The starting design was a nanobody that sat against a MutT/NUDIX-like protein from Actinomycetes, using all three CDR loops and part of its framework.

Target sequence: MARTEYYDDPDAPVPNSVVVAATAAVLDEQGRLLLQQRADNGLWAMPGGVMEMTESLPHAAAREAFEETGYEVEVTGLVGTYTDARHVIAYSNGQVRRQFNVCFRARVVGGGLAVSEESRQVGWFTPEEAAGLEMHHTQRLRVEHAFGQGAPYTG

Starting nanobody: QVQLVESGGGSVQAGGSLRLSCAASGVTRHVNAMGWFRQAPGKQREFVAAIQRIDGRTYYADSVKGRFTITRDNAKNTMYLQMDSLKPEDTAVYYCNADAEFAGDFPEDYWGQGTQVTVSS

Here is the predicted structure of the unmutated complex.
């Protein structure tokens, strides 16, 4: 569907739908974060995707981590909520979508690296290494919060 | 990394029917919506119909409501457009479209190469 992305744009159309998605901030014992390089555009991101009709958001985060990286993970907490009204996606069929993302903290409990066809590569990154990677601005924000030590972000 | 292949185009007389197919391959599990657009000679590409993956909700341009029906076979990753009561003004190249959303926040669009539909009076 043809679409236009708006961020902080006063000309953005009025939203009329919400897409619900989850992100998994999977950290190892060394404080490194699991990231994948998307095959379609080369940008780096945490595992994640849209919540299916029959699952919870924590389940979606764990499922996406497994499907995208091969790691089985356990959700251990909340990194933050991301419902920024400035981010709007308009589709040619009249839908105007807002993103609704919840980022969970998680740890590996099983499985092992299996790079899916969705990724060029998957790796574990320190905060310094991750700062050098190319990311969509929404991913950059969540990654910065995932390395943080404070209360969950309330966005 | 999502590939779309249209089929089912052709020539038909006014009042006739055609069924278009769009087969999706590659990383299809992140596809949020699929749809059809069309472009007649000398005109801009226009929206025809779309179907959402998550809830199956459908959308139609006013010019085709009641005549066209979009469906999706999730097992085959194939979308169909049943076109009934065809009119000469439905003549166009029809394009399959999909949007995919990885990590839940940065969608990409994918397009097929198009299939010709010709409706003669």
């Amino acid at each position: 569907m043809a679409r236009t992305e708006y961020y902080d744009d006063p000309d953005a159309p009025v939203p009329n739908s919400v897409v619900v998605a989850a992100t998994a901030a999977v950290l190892d014992e060394q404080g490194r974060l699991l990231l994948q390089q998307r095959a379609d555009n080369g940008l780096w991101a945490m595992p994640g995707g849209v919540m299916e009709m029959t699952e919870s958001l924590p389940h979606a985060a764990a499922r996406e981590a497994f499907e995208e990286t091969g790691y089985e993970v356990e959700v251990t907490g909340l990194v933050g909520t991301y419902t920024d009204a400035r981010h709007v996606i308009a589709y040619s069929n009249g839908q105007v979508r807002r993103q609704f993302n919840v980022c969970f903290r998680a740890r590996v409990v099983g499985g092992g690296l299996a790079v899916s066809e969705e990724s060029r590569q998957v790796g574990w990154f320190t905060p310094e290494e991750a700062a050098g990677l190319e990311m969509h601005h929404t991913q950059r924000l969540r990654v910065e919060h995932a390395f943080g030590q404070g209360a969950p972000y309330t966005g | 990394q999502v590939q779309l292949v249209e089929s089912g185009g052709g020539s038909v007389q006014a009042g006739g029917s055609l069924r278009l197919s769009c087969a999706a391959s590659g990383v299809t599990r992140h596809v949020n919506a699929m749809g059809w657009f069309r472009q007649a000679p000398g005109k801009q590409r226009e929206f025809v119909a779309a179907i959402q993956r998550i809830d199956g909700r459908t959308y139609y341009a006013d010019s085709v409501k009641g005549r066209f029906t979009i469906t999706r076979d999730n097992a085959k990753n194939t979308m169909y457009l049943q076109m009934d009561s065809l009119k000469p003004e439905d003549t166009a190249v029809y394009y399959c479209n999909a949007d995919a959303e990885f990590a839940g926040d940065f969608p990409e669009d994918y397009w097929g190469q198009g299939t010709q539909v010709t409706v003669s009076s």

Its CDR1 faced the target's acidic cluster of E64, E67, E68 and E118, CDR2 lay by target V50 to M53 and Q95, and CDR3 spread across target R3, R38 and R97. Numbering is sequential along each chain. All structures were predicted, and every outcome came from comparing computed scores rather than from measurement.

The first variant combined the CDR3 swaps E101R and D109G. E101 had grazed target V19, R97 and Q99, while D109 bonded to the target's M1 backbone and paired with R3. The variant ranked far lower and could not be placed reliably. Losing that anchor, or bringing positive charge near target R97, may have been responsible.

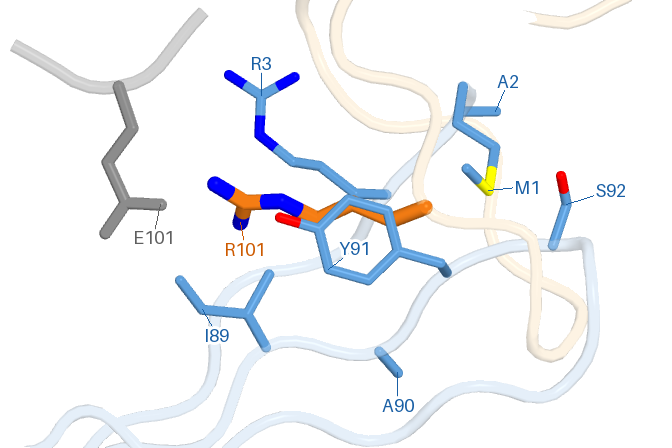
E101R laid onto the earlier pose, with the old side chain gray, the new one orange, and target residues including M1, R3 and Y91 blue. Throughout, dashed lines are the polar contacts of just the one model drawn; the text follows the consensus of the predictions, so the two can differ.

Next came I54L in CDR2 and F102V in CDR3. I54 had rested on target V50, E52 and M53, and F102 on target R38, D40 and E118. The pair was predicted to be neutral and was not kept. Leucine preserved its contacts while valine retained only R38, suggesting some tolerance for other nonpolar side chains.

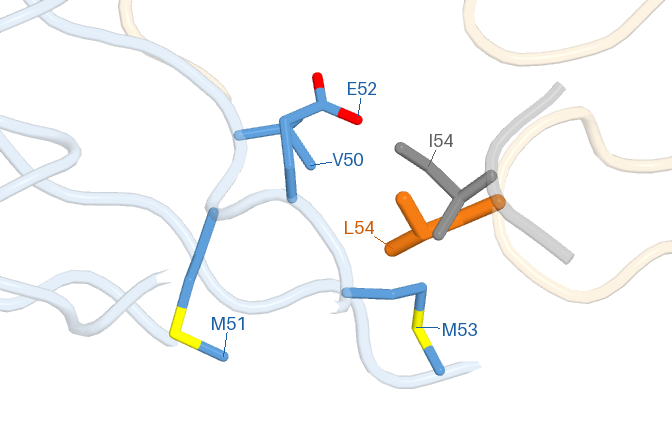
I54L beside target V50, E52 and M53.

R29K altered a CDR1 arginine that bridged to the acidic cluster, and E108H a CDR3 glutamate that bonded to target N41 near D40. This variant was inferior by the score, with no dependable pose. Lysine may have been unable to span several carboxylates as arginine did.

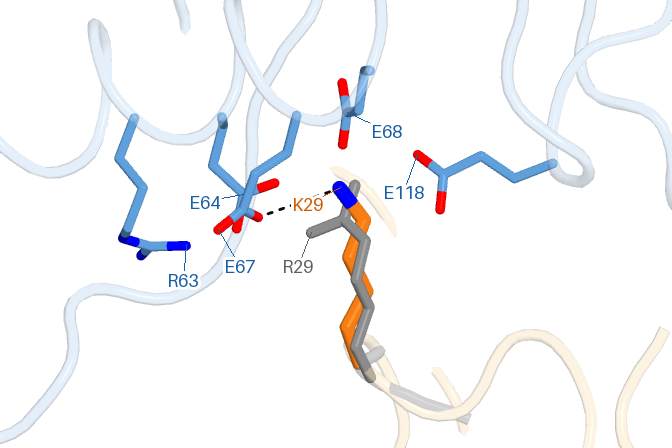
R29K among target R63, E64, E67, E68 and E118.

R53Y in CDR2 and D105N in CDR3 replaced the salt-bridge partners of target E52 and R142, respectively; D105 had also bonded to target T138 and Q139. The result ranked lower. Its placement was uncertain, but the loss of charge pairing offered a plausible cause.

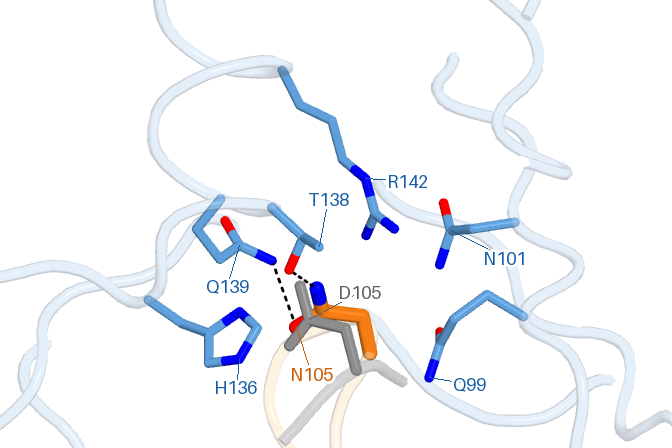
D105N near target T138, Q139 and R142.

Q52N shortened a CDR2 residue that hydrogen-bonded to target Q95 and R97, while F102N removed the ring lying against target R38, D40 and E118. Together they were predicted to be deleterious. No clear pose emerged, so shorter reach and lost packing remained conjectures.

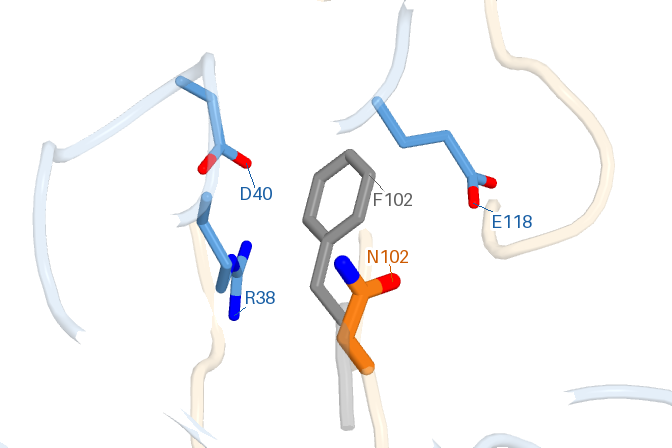
F102N beside target R38, D40 and E118.

N32L changed a CDR1 residue that only brushed target V50 and R97, and P107V a CDR3 proline that packed against and bonded to target R3. The variant ranked far higher and became the current lead. L32 now packed against V50 and R97, while V107 met target R38 and made a backbone bond to target Y91. Better nonpolar packing or a freer loop could each have contributed.

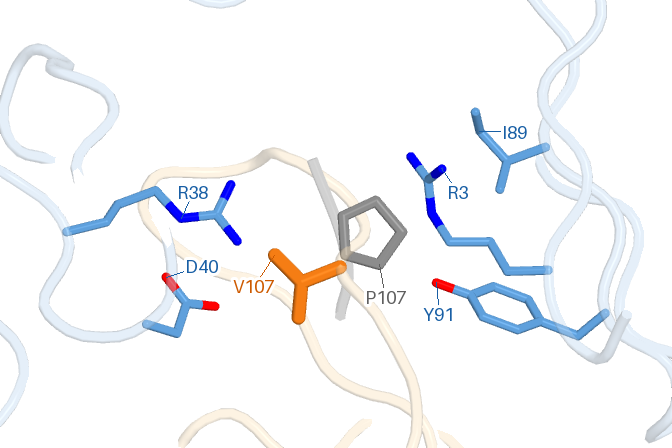
P107V with target R3, R38 and Y91.

H30R in CDR1 was paired with Y59F in CDR2. H30 had hydrogen-bonded to target E118, and Y59 leaned on target Q95. Predicted to be beneficial, both swaps were kept. R30 formed salt bridges with target E64, E68 and E118 and bonded to the G48 backbone, while F59 stayed on Q95. A long cation in the acidic cluster seemed the likelier cause, though it was not tested alone.

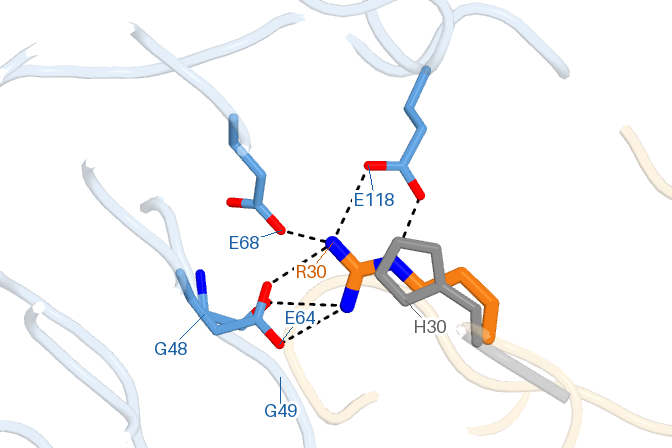
H30R with target G48, E64, E68 and E118.

I54Y and V107F introduced rings where I54 touched target M53 and the V107 backbone bonded to target Y91. By the score, this variant was far inferior. Y54 scarcely reached M53, F107 moved to target R3 and I89, and binder R57 and F106 lost hydrogen bonds. Either ring may have been too bulky.

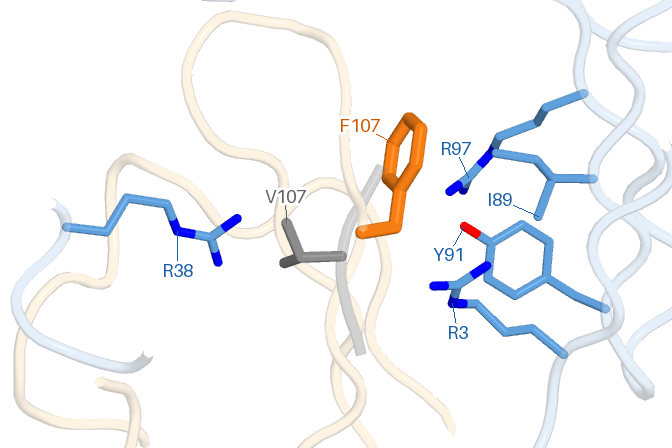
V107F near target R3, I89 and Y91.

Within CDR1, R30I replaced the arginine in the acidic cluster, and A33L enlarged an alanine touching target Q95. The pair ranked lower. L33 still met Q95, but I30 made no lasting contact, as might be expected of a hydrocarbon facing carboxylates.

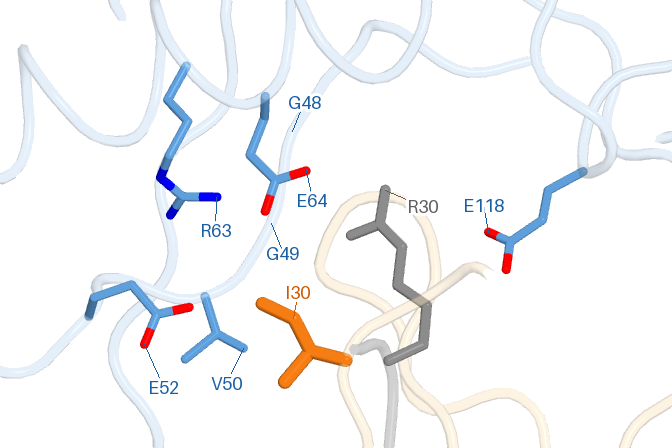
R30I near target G48, E64 and E118.

E101T and E108Q removed two negative charges from CDR3. E101 had lain on target G49 and V50, close to E64, and E108 had skimmed target R3. This variant was superior by the score and became the current lead. The pose shifted, placing T101 on target V50 and Q108 on target D40, while binder R30 gained a bridge to target E67. Reduced repulsion from the acidic surface probably helped.

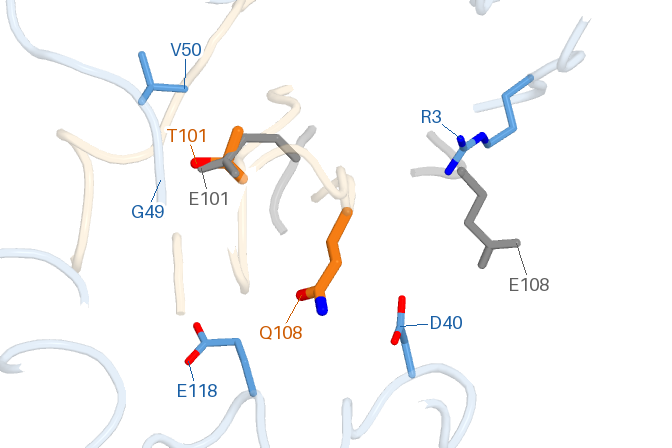
E101T and E108Q with target R3, D40, G49 and V50.

R29K returned alongside G104I in CDR3. R29 had paired with target E67, and G104 had bonded backbone to backbone with target G48. The combination was predicted to be deleterious. In a shifted pose, K29 kept E67, but I104 traded the G48 bond for packing on target Q99. That close backbone approach may have required glycine.

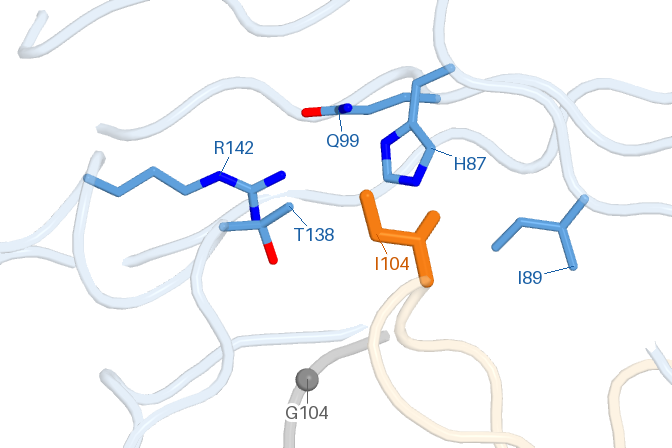
G104I near target I89, Q99 and T138, with the old binder laid onto the new pose.

F59H and F102N made two aromatic sites more polar. F59 had covered target N16 and Q95, and F102 had nestled among target Q36, R38, E68 and E118. The variant ranked much lower. H59 hydrogen-bonded to Q95 and N102 kept only R38, suggesting that a new polar bond could not repay the lost packing.

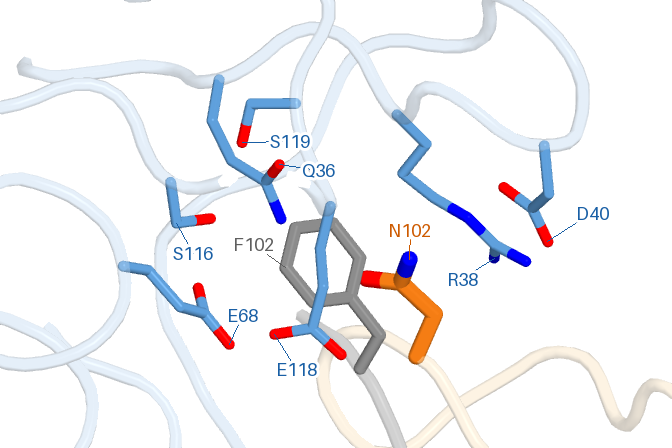
F102N among target Q36, R38, E68 and E118.

R30K came with A33E. R30 had bridged to target E64, E67 and E118, whereas A33 hardly met target N93 and R97. The score marked this pair as inferior. K30 paired with target E64 and E68, and E33 engaged target N93, Q95 and R97, but binder Q52 lost its bonds to target S17 and Q95. The new polar contacts may have displaced better ones.

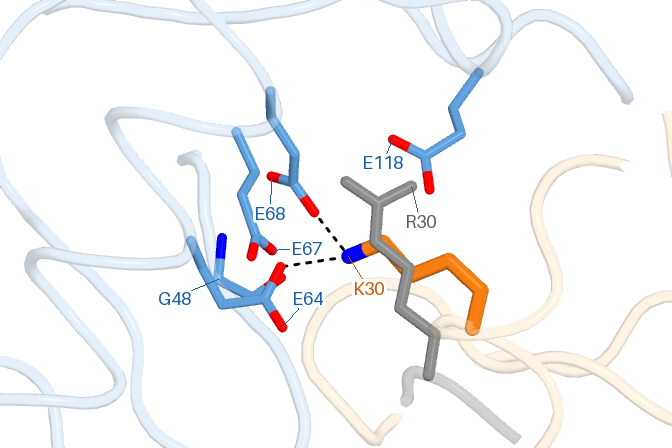
R30K with target E64, E67, E68 and E118.

I54E was combined with V107F, replacing residues that rested on target M53 and Y91, respectively. The effect was predicted to be strongly deleterious. E54 only grazed target S17 and V18, the F107 backbone bonded to target R3, and binder residues 102 to 104 lost contacts with target E68 and G48. Charge at a nonpolar site, or a ring displacing CDR3, could explain this.

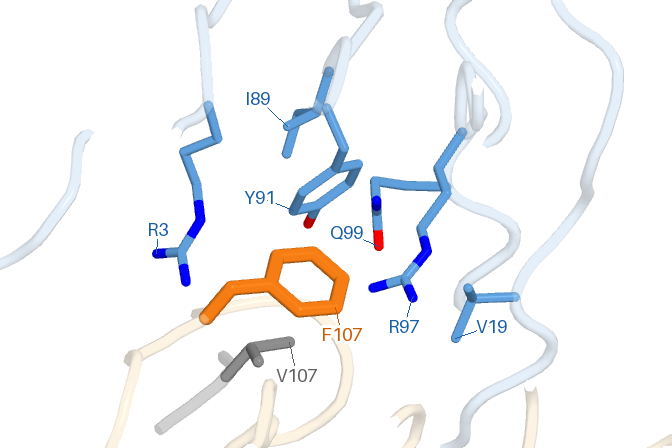
V107F near target R3, Y91 and R97.

The single swap L32F enlarged the side chain lying against target V19, V50 and R97. It ranked higher and was carried forward. F32 kept the same partners, while binder D105 gained a salt bridge to target R3. The ring presumably filled this largely nonpolar patch more completely.

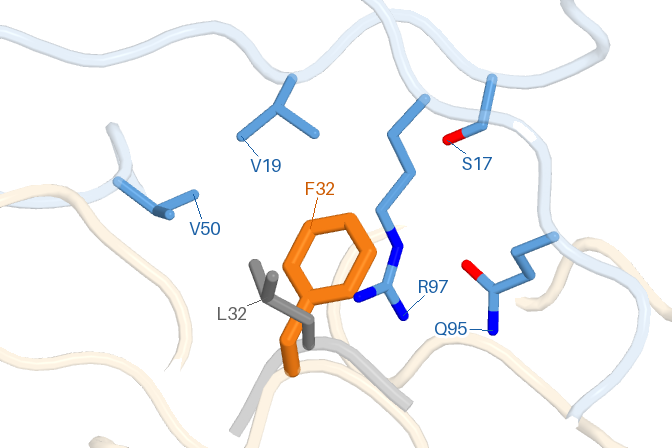
L32F against target V19, V50 and R97.

T101P replaced a threonine that by now lay at the edge of contact with target V50. The variant was far inferior to the current lead by the score. Proline did pack against V50, but binder A103 lost its backbone bond to target E68, and D105 its bridge to target R3. Its rigid backbone probably distorted CDR3.

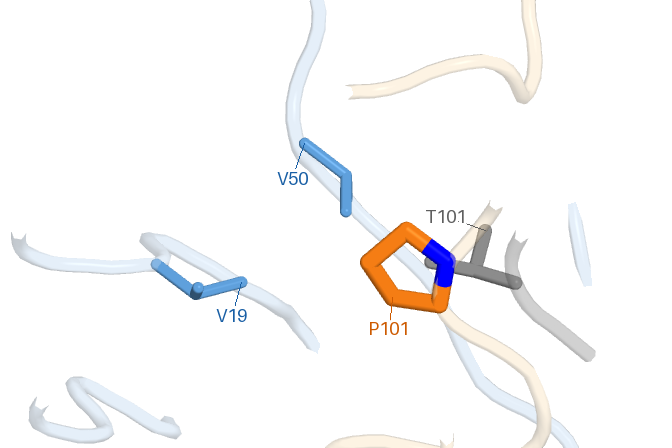
T101P beside target V19 and V50.

The best design carried H30R, N32F, Y59F, E101T, P107V and E108Q. It ranked far higher than the start and had a confidently predicted interface.

Final nanobody: QVQLVESGGGSVQAGGSLRLSCAASGVTRRVFAMGWFRQAPGKQREFVAAIQRIDGRTFYADSVKGRFTITRDNAKNTMYLQMDSLKPEDTAVYYCNADATFAGDFVQDYWGQGTQVTVSS

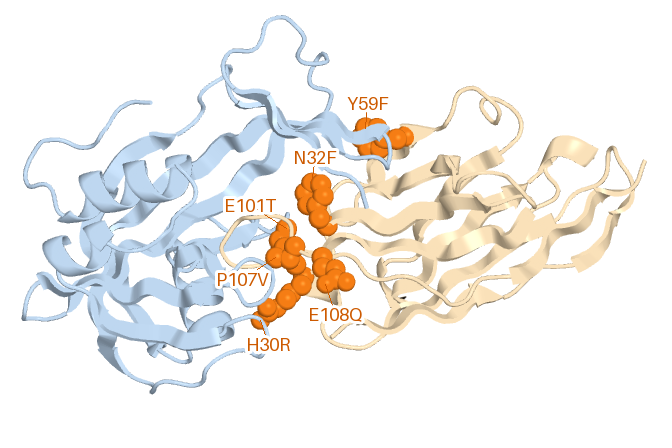
The whole final complex, with the target pale blue, the binder pale orange, and side chains that differ from the start as orange spheres.

Overall, the predictions favored arginines at binder positions 29 and 30, facing the target's acidic cluster, and a large hydrophobic residue at 32, where phenylalanine gave the only gain isolated to one swap. They also favored an aliphatic residue at 54, phenylalanine at 59, a nonpolar residue at 102, valine at 107, and uncharged side chains at 101 and 108. Binder Q52, R53, G104, D105 and D109 supplied polar contacts that appeared worth preserving. Proline at 101 was strongly disfavored on its own. Paired swaps argued, less directly, against lysine at 29 or 30, larger residues at 33, tyrosine or glutamate at 54, asparagine at 102, and added bulk at 104 or 107.